The target was the sulfurtransferase complex subunit TusB from Candidatus Methylospira mobilis.

Target sequence: MSTLHLLSQPQALEACLSRAEEGDVVLILGAGALVCRHPEKCATRINLQWRVMRDALEMHGITEARLPHSLQCIDYAAFVDLAAAASRCLSWF

Starting binder sequence: SRKEAIIMLIEILLNRLENYDDKRATSIASMAVELIKIVGIETPEARKLVKELKKLIKKAREEGKEIELSPETREKIKKILEELLERVKNN

The predicted pose of the binder on its target:
């Protein structure tokens, strides 16, 4: 069963990546969207499923079209689906 | 809609508290912290609970273990989730 990692602060990225395992989902929300200004690790760690909240990108002026293909932009309905399906959630702040 | 989705997230957590399983304690705490941030409640009770939950989550991250939520902490989480639900429904 995969873990849903909730990344809400950019400075927690390295800690999150140290615990994330193949097939895990990393959902970027809130201020975590600042990671998307330099998304090299999202593009490199392709064994993780990367998601980012659309409202977080909008809040920080980040253009969705410029993100790597591996980083999928989602809305709250998809967040509900991820939360309901995940056996485990872990917040990174 | 965003409102309806947030209501569903809160209700998922309330159901998990009602059917509490120790294996989901870290997940409940993690989601509660994020929902408080998303909805934006800043009461002293919410701030205190967030500090408590963040300490427990940090311990789980460092040790690779599930946290333990006392019945008292679970009741605090339930009350805050009910406040979040009311606030979202009234907006």
């Amino acid at each position: 069963m995969s873990t849903l990692h909730l990344l809400s602060q950019p400075q927690a990225l390295e800690a999150c990546l140290s615990r994330a395992e193949e097939g895990d989902v990393v959902l970027i929300l809130g201020a975590g969207a600042l990671v998307c200004r330099h998304p090299e690790k999202c593009a490199t760690r392709i064994n993780l499923q990367w998601r980012v909240m659309r409202d977080a990108l909008e809040m920080h002026g980040i253009t969705e079209a410029r993100l790597p293909h591996s980083l999928q932009c989602i809305d709250y309905a998809a967040f509900v689906d991820l939360a309901a399906a995940a056996s485990r959630c872990l917040s990174w702040f | 809609s965003r409102k309806e989705a947030i209501i569903m997230l809160i209700e998922i957590l309330l159901n998990r508290l009602e059917n509490y399983d120790d294996k989901r304690a870290t997940s409940i705490a993690s989601m509660a912290v994020e929902l408080i941030k998303i909805v934006g409640i800043e009461t002293p009770e919410a701030r205190k609970l967030v500090k408590e939950l963040k300490k427990l989550i940090k311990k789980a991250r460092e040790e690779g273990k599930e946290i333990e939520l006392s019945p008292e902490t679970r009741e605090k989480i339930k009350k805050i989730l009910e406040e979040l639900l009311e606030r979202v429904k009234n907006n």

All structures and effects described here were computed from models of the binding interface, and none was measured.

The first mutant carried M8G, in helix 1 of the binder, where methionine had rested against V80 of the target. With this edit, the predicted affinity stayed about where it was. Glycine made no lasting contact, and the binder's E34 stopped packing against target S91. The methionine apparently contributed little, and the starting design was kept.

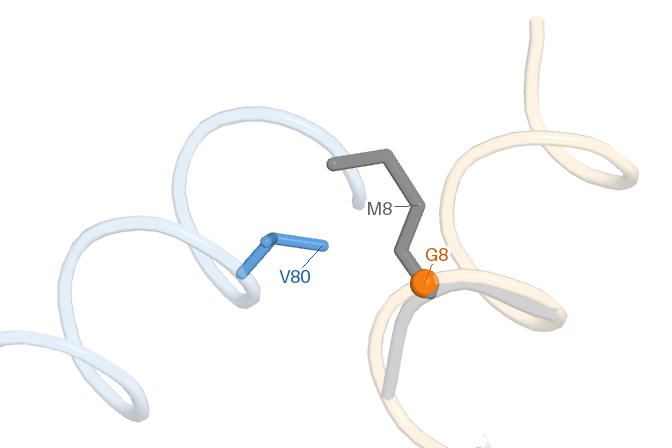
Binder edit M8G beside target V80, with the old side chain in gray, the new one in orange and target residues in blue. Here and below, any dashes link polar atoms that lie close in one sampled model; the description keeps to bonds found in a majority of the models.

I6F/L9V altered two residues of the same helix: I6, which lay against target Y76, and L9, which met target F79 and V80. Modeling suggested that the binder lost much of its affinity, and the pair was discarded. F6 still touched Y76, and V9 kept both partners while adding target A83. Elsewhere, binder R16 and S30 gained contacts, but I38 lost its own with Y76. A bulkier ring beside a shorter side chain may have disturbed the fit, although neither edit could be blamed individually.

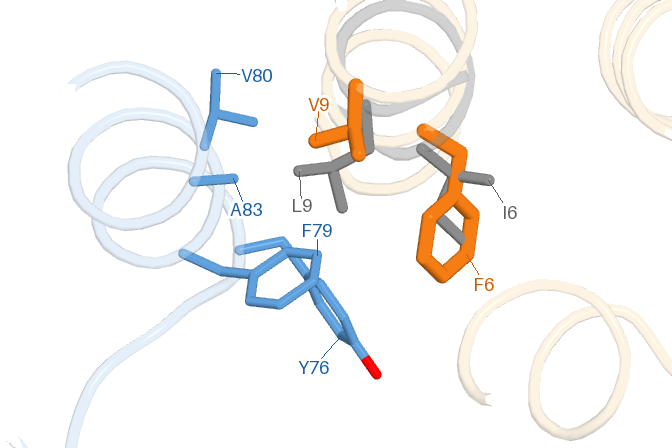
Binder edits I6F/L9V with target Y76, F79, V80 and A83.

E34R/K54Q involved helices 2 and 3. Binder E34 had packed against target L6 and S91 and hydrogen-bonded to S8 and S91, while K54 had leaned on target F93. This mutant was expected to fall far short of the best design so far in binding. It docked differently, with R34 against target A77 and V80 and in a salt bridge with D81, while Q54 had no stable partner. Arginine cannot accept hydrogen bonds from serine hydroxyls as glutamate does, which may have cost the original arrangement, though K54Q could also have contributed.

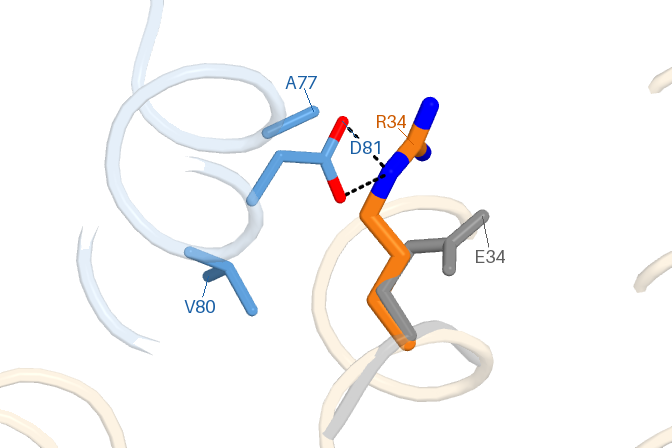
Binder edit E34R near target A77, V80 and D81, with the two designs superposed.

S30L replaced a helix 2 serine that sat against target L90 and S91 and hydrogen-bonded to the backbone of S91. Computed binding came out much weaker than for the best design so far. No reliable placement on the target emerged. The helix probably approached this strand too closely to admit leucine, which also lacked a hydroxyl to satisfy the backbone.

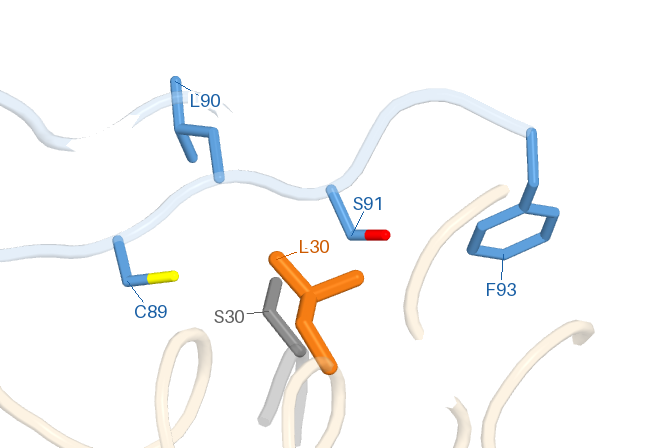
Binder edit S30L with target C89, L90, S91 and F93.

I12V shortened a helix 1 residue that only grazed target V80 and A84. Next to the best design so far, the mutant was predicted to bind about equally well, and it was not adopted. Valine made no persistent contact, so the missing methyl group had presumably buried little surface.

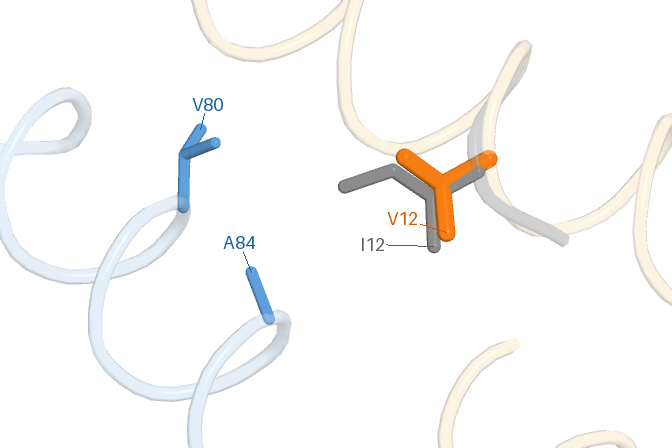
Binder edit I12V with target V80 and A84.

S27L removed another helix 2 serine, one that lay against target C89 and hydrogen-bonded to its backbone. With this edit, the modelled affinity fell sharply. The binder took up another position, in which L27 touched target L29. As at position 30, a small polar side chain seemed necessary for the helix to lie along the target's strand.

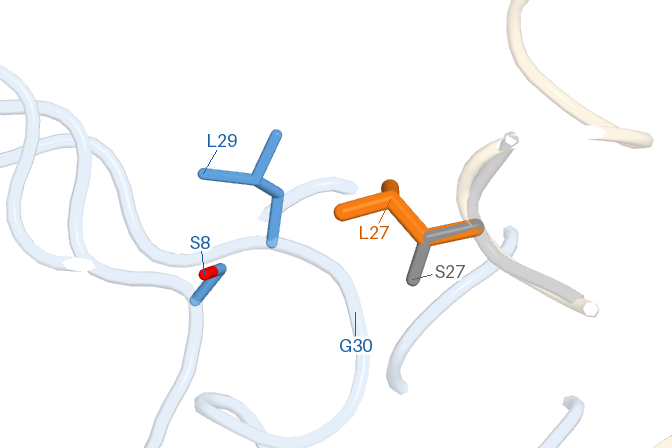
Binder edit S27L near target S8, L29 and G30, with the two designs superposed.

R61E reversed a charge in helix 3, where arginine had packed against target L90 and W92 and shared a backbone hydrogen bond with target R19. Modeling suggested a large loss of affinity. Glutamate retained the R19 bond and the W92 contact but no longer reached L90, and binder E34 lost its packing on target S91. A carboxylate may have been costly to shield from water beside the tryptophan, even with the positive R19 nearby.

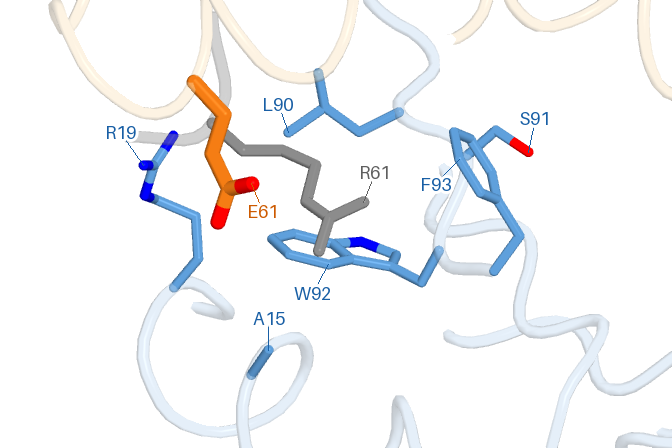
Binder edit R61E with target R19, L90, S91, W92 and F93.

I57K changed a helix 3 isoleucine that packed against target F93. The mutant was expected to bind far less well than the best design so far. Its position on the target could not be predicted with confidence. The likely cause was the exchange of a compact hydrophobic partner for the phenyl ring with a flexible, charged one.

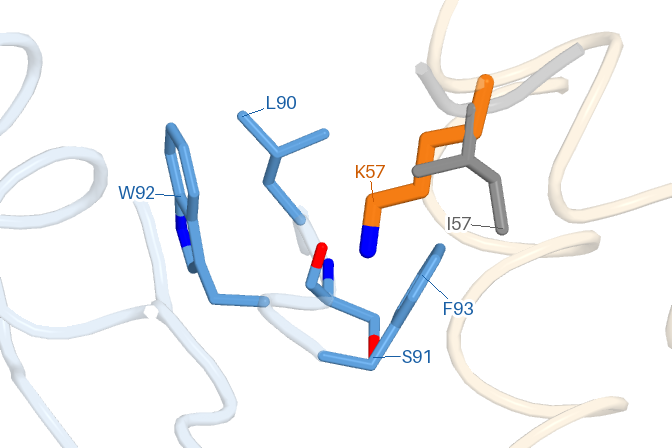
Binder edit I57K near target L90, S91, W92 and F93, with the two designs superposed.

E34F/K65R combined a loop edit, at a lysine with no regular target contact, with replacement of the glutamate that engaged target L6, S8 and S91. Predicted binding came out far weaker than for the best design so far. The modeling gave no dependable binding arrangement. Phenylalanine could not reproduce the hydrogen bonds to the two serines, making E34F the more plausible cause, although it was not tested alone.

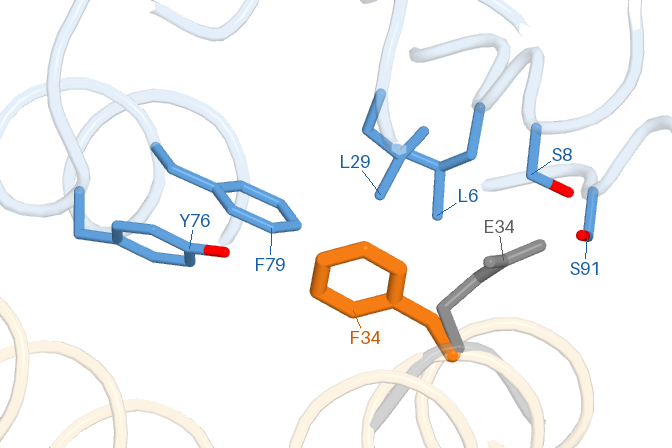
Binder edit E34F near target L6, S8, L29, Y76, F79 and S91, with the two designs superposed.

T26Y/K65Y placed tyrosines at the same loop position and at a helix 2 threonine that only brushed target R88, C89 and L90. This mutant was predicted to bind about as well as the best design so far, and was set aside. It nevertheless docked differently: Y26 packed against target D55, E58 and M59 and hydrogen-bonded to E58, which Y65 also touched. The tie therefore said little about whether tyrosines suited the original site.

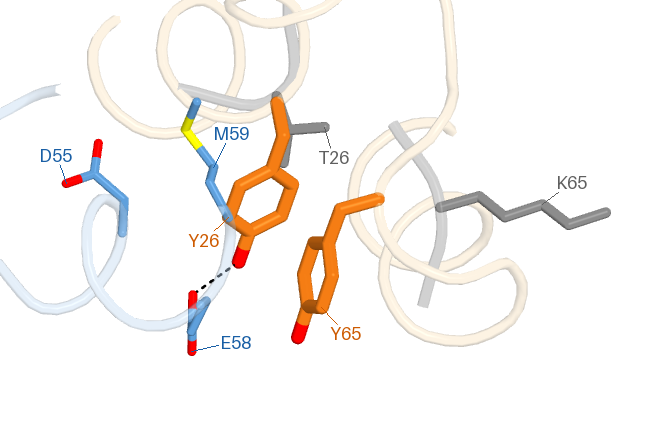
Binder edits T26Y/K65Y near target D55, E58 and M59, with the two designs superposed.

M31L concerned a helix 2 methionine lodged among target L6, F79 and C89. With this edit, the predicted affinity rose, and the mutant became the best design so far. Leucine preserved those contacts and, in this model, also reached target A83. Being branched and less flexible, it probably filled the hydrophobic hollow more snugly and gave up less freedom on binding.

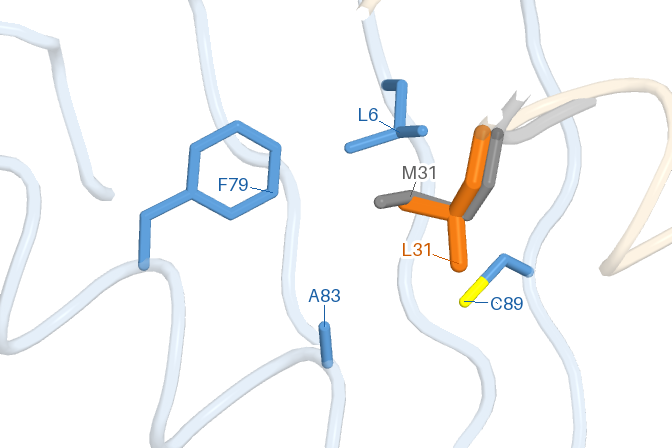
Binder edit M31L with target L6, F79, A83 and C89.

R61I/K78R was made on that new background. Binder R61 touched target L90 and W92, with backbone hydrogen bonds involving target R19 and S91, whereas K78, in helix 4, had no consistent contact. Modeling suggested that the binder gained affinity, and both edits were carried forward. I61 kept the R19 bond and the W92 packing but gave up L90 and S91, while R78 still had no steady partner. Since glutamate had kept the same contacts and fared badly, the difference plausibly lay in the better match of a nonpolar side chain to tryptophan. A contribution from K78R could not be excluded.

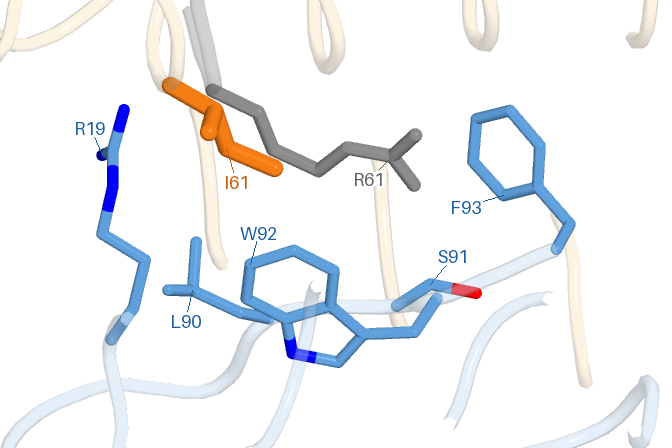
Binder edit R61I with target R19, L90, S91, W92 and F93.

A5G/G64E changed a helix 1 alanine that packed against target Y76 and a loop glycine with no lasting contact. The mutant was expected to roughly equal the best design so far in binding, and did not replace it. G5 only skimmed target Y76 and V80, and E64 was at the edge of contact with target R19. Either both effects were small or they offset each other.

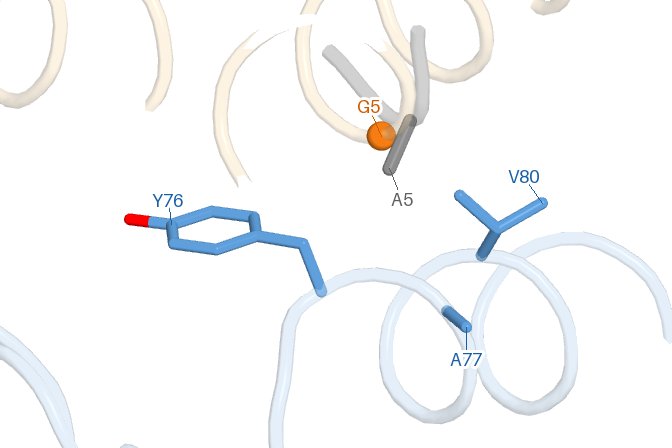
Binder edit A5G with target Y76, A77 and V80.

A5G/R16M paired the same removal of the methyl group facing Y76 with replacement of a helix 1 arginine that hydrogen-bonded to the backbone of target A83. Computed binding came out much weaker than for the best design so far. The binder shifted to a different arrangement, with M16 against target F93 and G5 lightly touching A83 and A84. Because A5G had just been tolerated, loss of the arginine's hydrogen bond was the likelier cause, though the edits may have acted together.

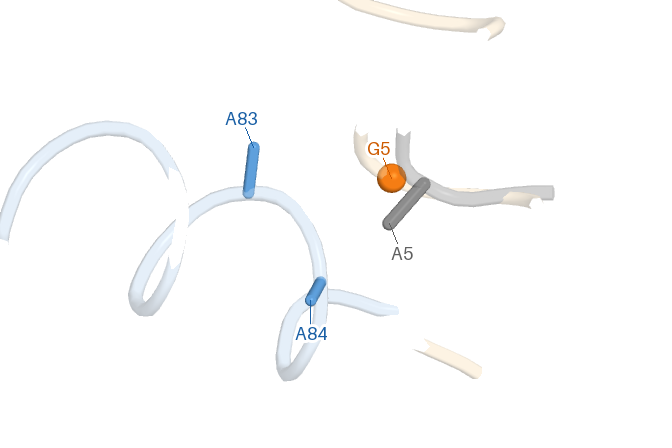
Binder edit A5G near target A83 and A84, with the two designs superposed.

L9I/K37R made two conservative exchanges, at the leucine against target F79 and V80 and at a helix 2 lysine hydrogen-bonded to target S8. Next to the best design so far, the mutant was predicted to bind worse, and it was rejected. I9 kept both partners, but R37 scarcely reached S8. Binder E34 also lost its packing on target S91, while S30 gained a hydrogen bond to the backbone of target C89. Either the missing S8 bond or the different branching of isoleucine might have been responsible.

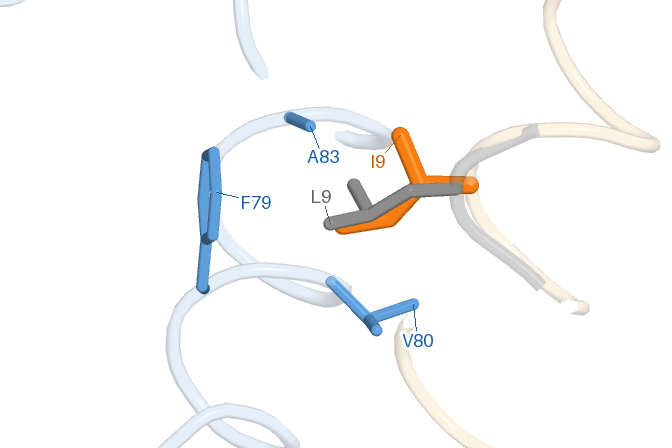
Binder edit L9I with target F79, V80 and A83.

G64E was then examined alone, at the loop glycine that had no regular partner on the target. The modelled affinity stayed about where it was, and the edit was not retained. Glutamate again made only marginal contact with target R19, without a salt bridge. This suggested that A5G, too, had been close to neutral when the two were combined.

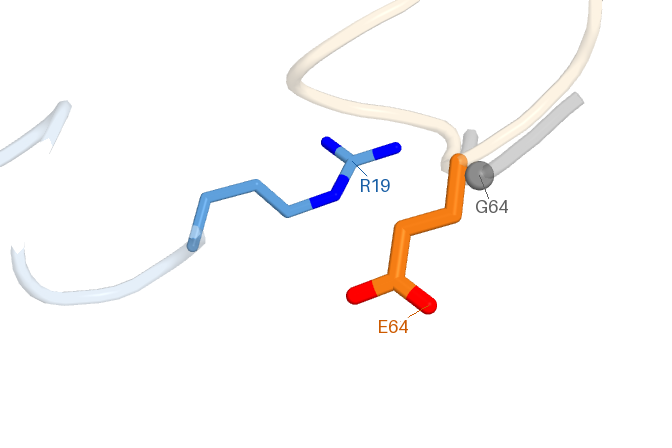
Binder edit G64E with target R19.

I12L revisited the helix 1 isoleucine that grazed target V80 and A84. Modeling suggested that the binder retained about the same affinity, and the best design so far was unchanged. Leucine packed against target A83 and A84, yet the closer contact brought no evident benefit. Together with I12V, this marked position 12 as peripheral and tolerant of different aliphatic side chains.

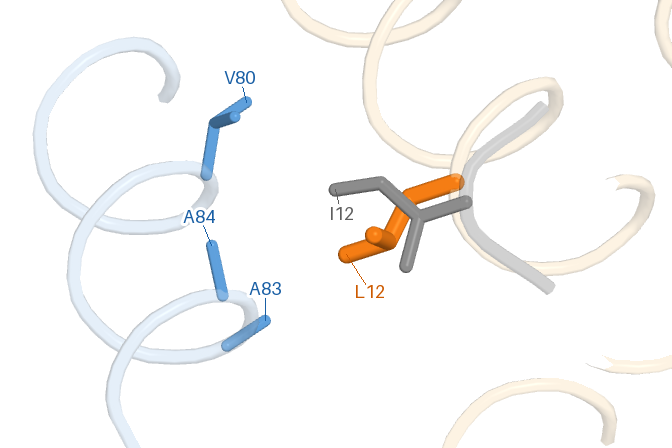
Binder edit I12L with target V80, A83 and A84.

The best design overall carried M31L/R61I/K78R. It had a confidently modelled interface and was predicted to bind far better than the starting design.

Final binder sequence: SRKEAIIMLIEILLNRLENYDDKRATSIASLAVELIKIVGIETPEARKLVKELKKLIKKAIEEGKEIELSPETREKIRKILEELLERVKNN

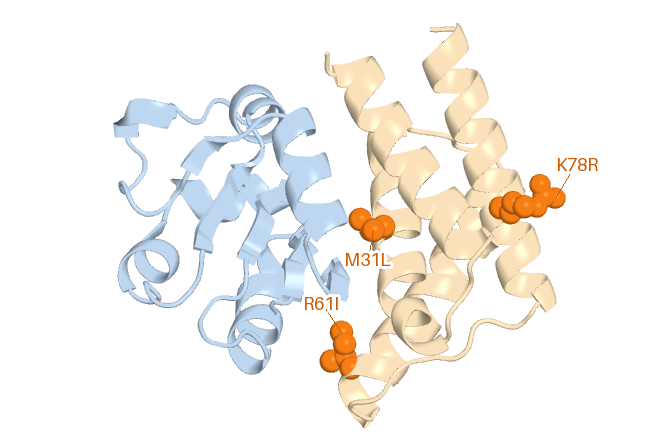
The whole final complex, with the target in pale blue, the binder in pale orange and the side chains that differ from the start as orange spheres.

For this target, the predictions favored a binder whose helix 2 lay closely along the strand containing target C89 to S91. Small hydroxyl side chains at binder positions 27 and 30 bonded to that backbone, and leucine at 31 fitted among target L6, F79 and C89. Glutamate at 34 and lysine at 37 supplied polar partners for target S8, with the glutamate also bonding to S91. On one side, binder R2, A5, I6, L9 and I38 covered target Y76, F79 and V80, while R16 bonded to the backbone of A83. On the other, target F93 and W92 were best met by hydrophobic residues at binder positions 57 and 61, with K54 and K58 also lying against F93.

The predictions disfavored replacing serine 27 or 30 with a bulky nonpolar residue, and placing lysine at 57 or glutamate at 61. They also argued for leaving binder I6, L9, R16, E34, K37 and K54 alone, though that evidence came only from paired edits. The edits tried at positions 8, 12 and 64 made little difference, and added contacts did not by themselves improve predicted binding.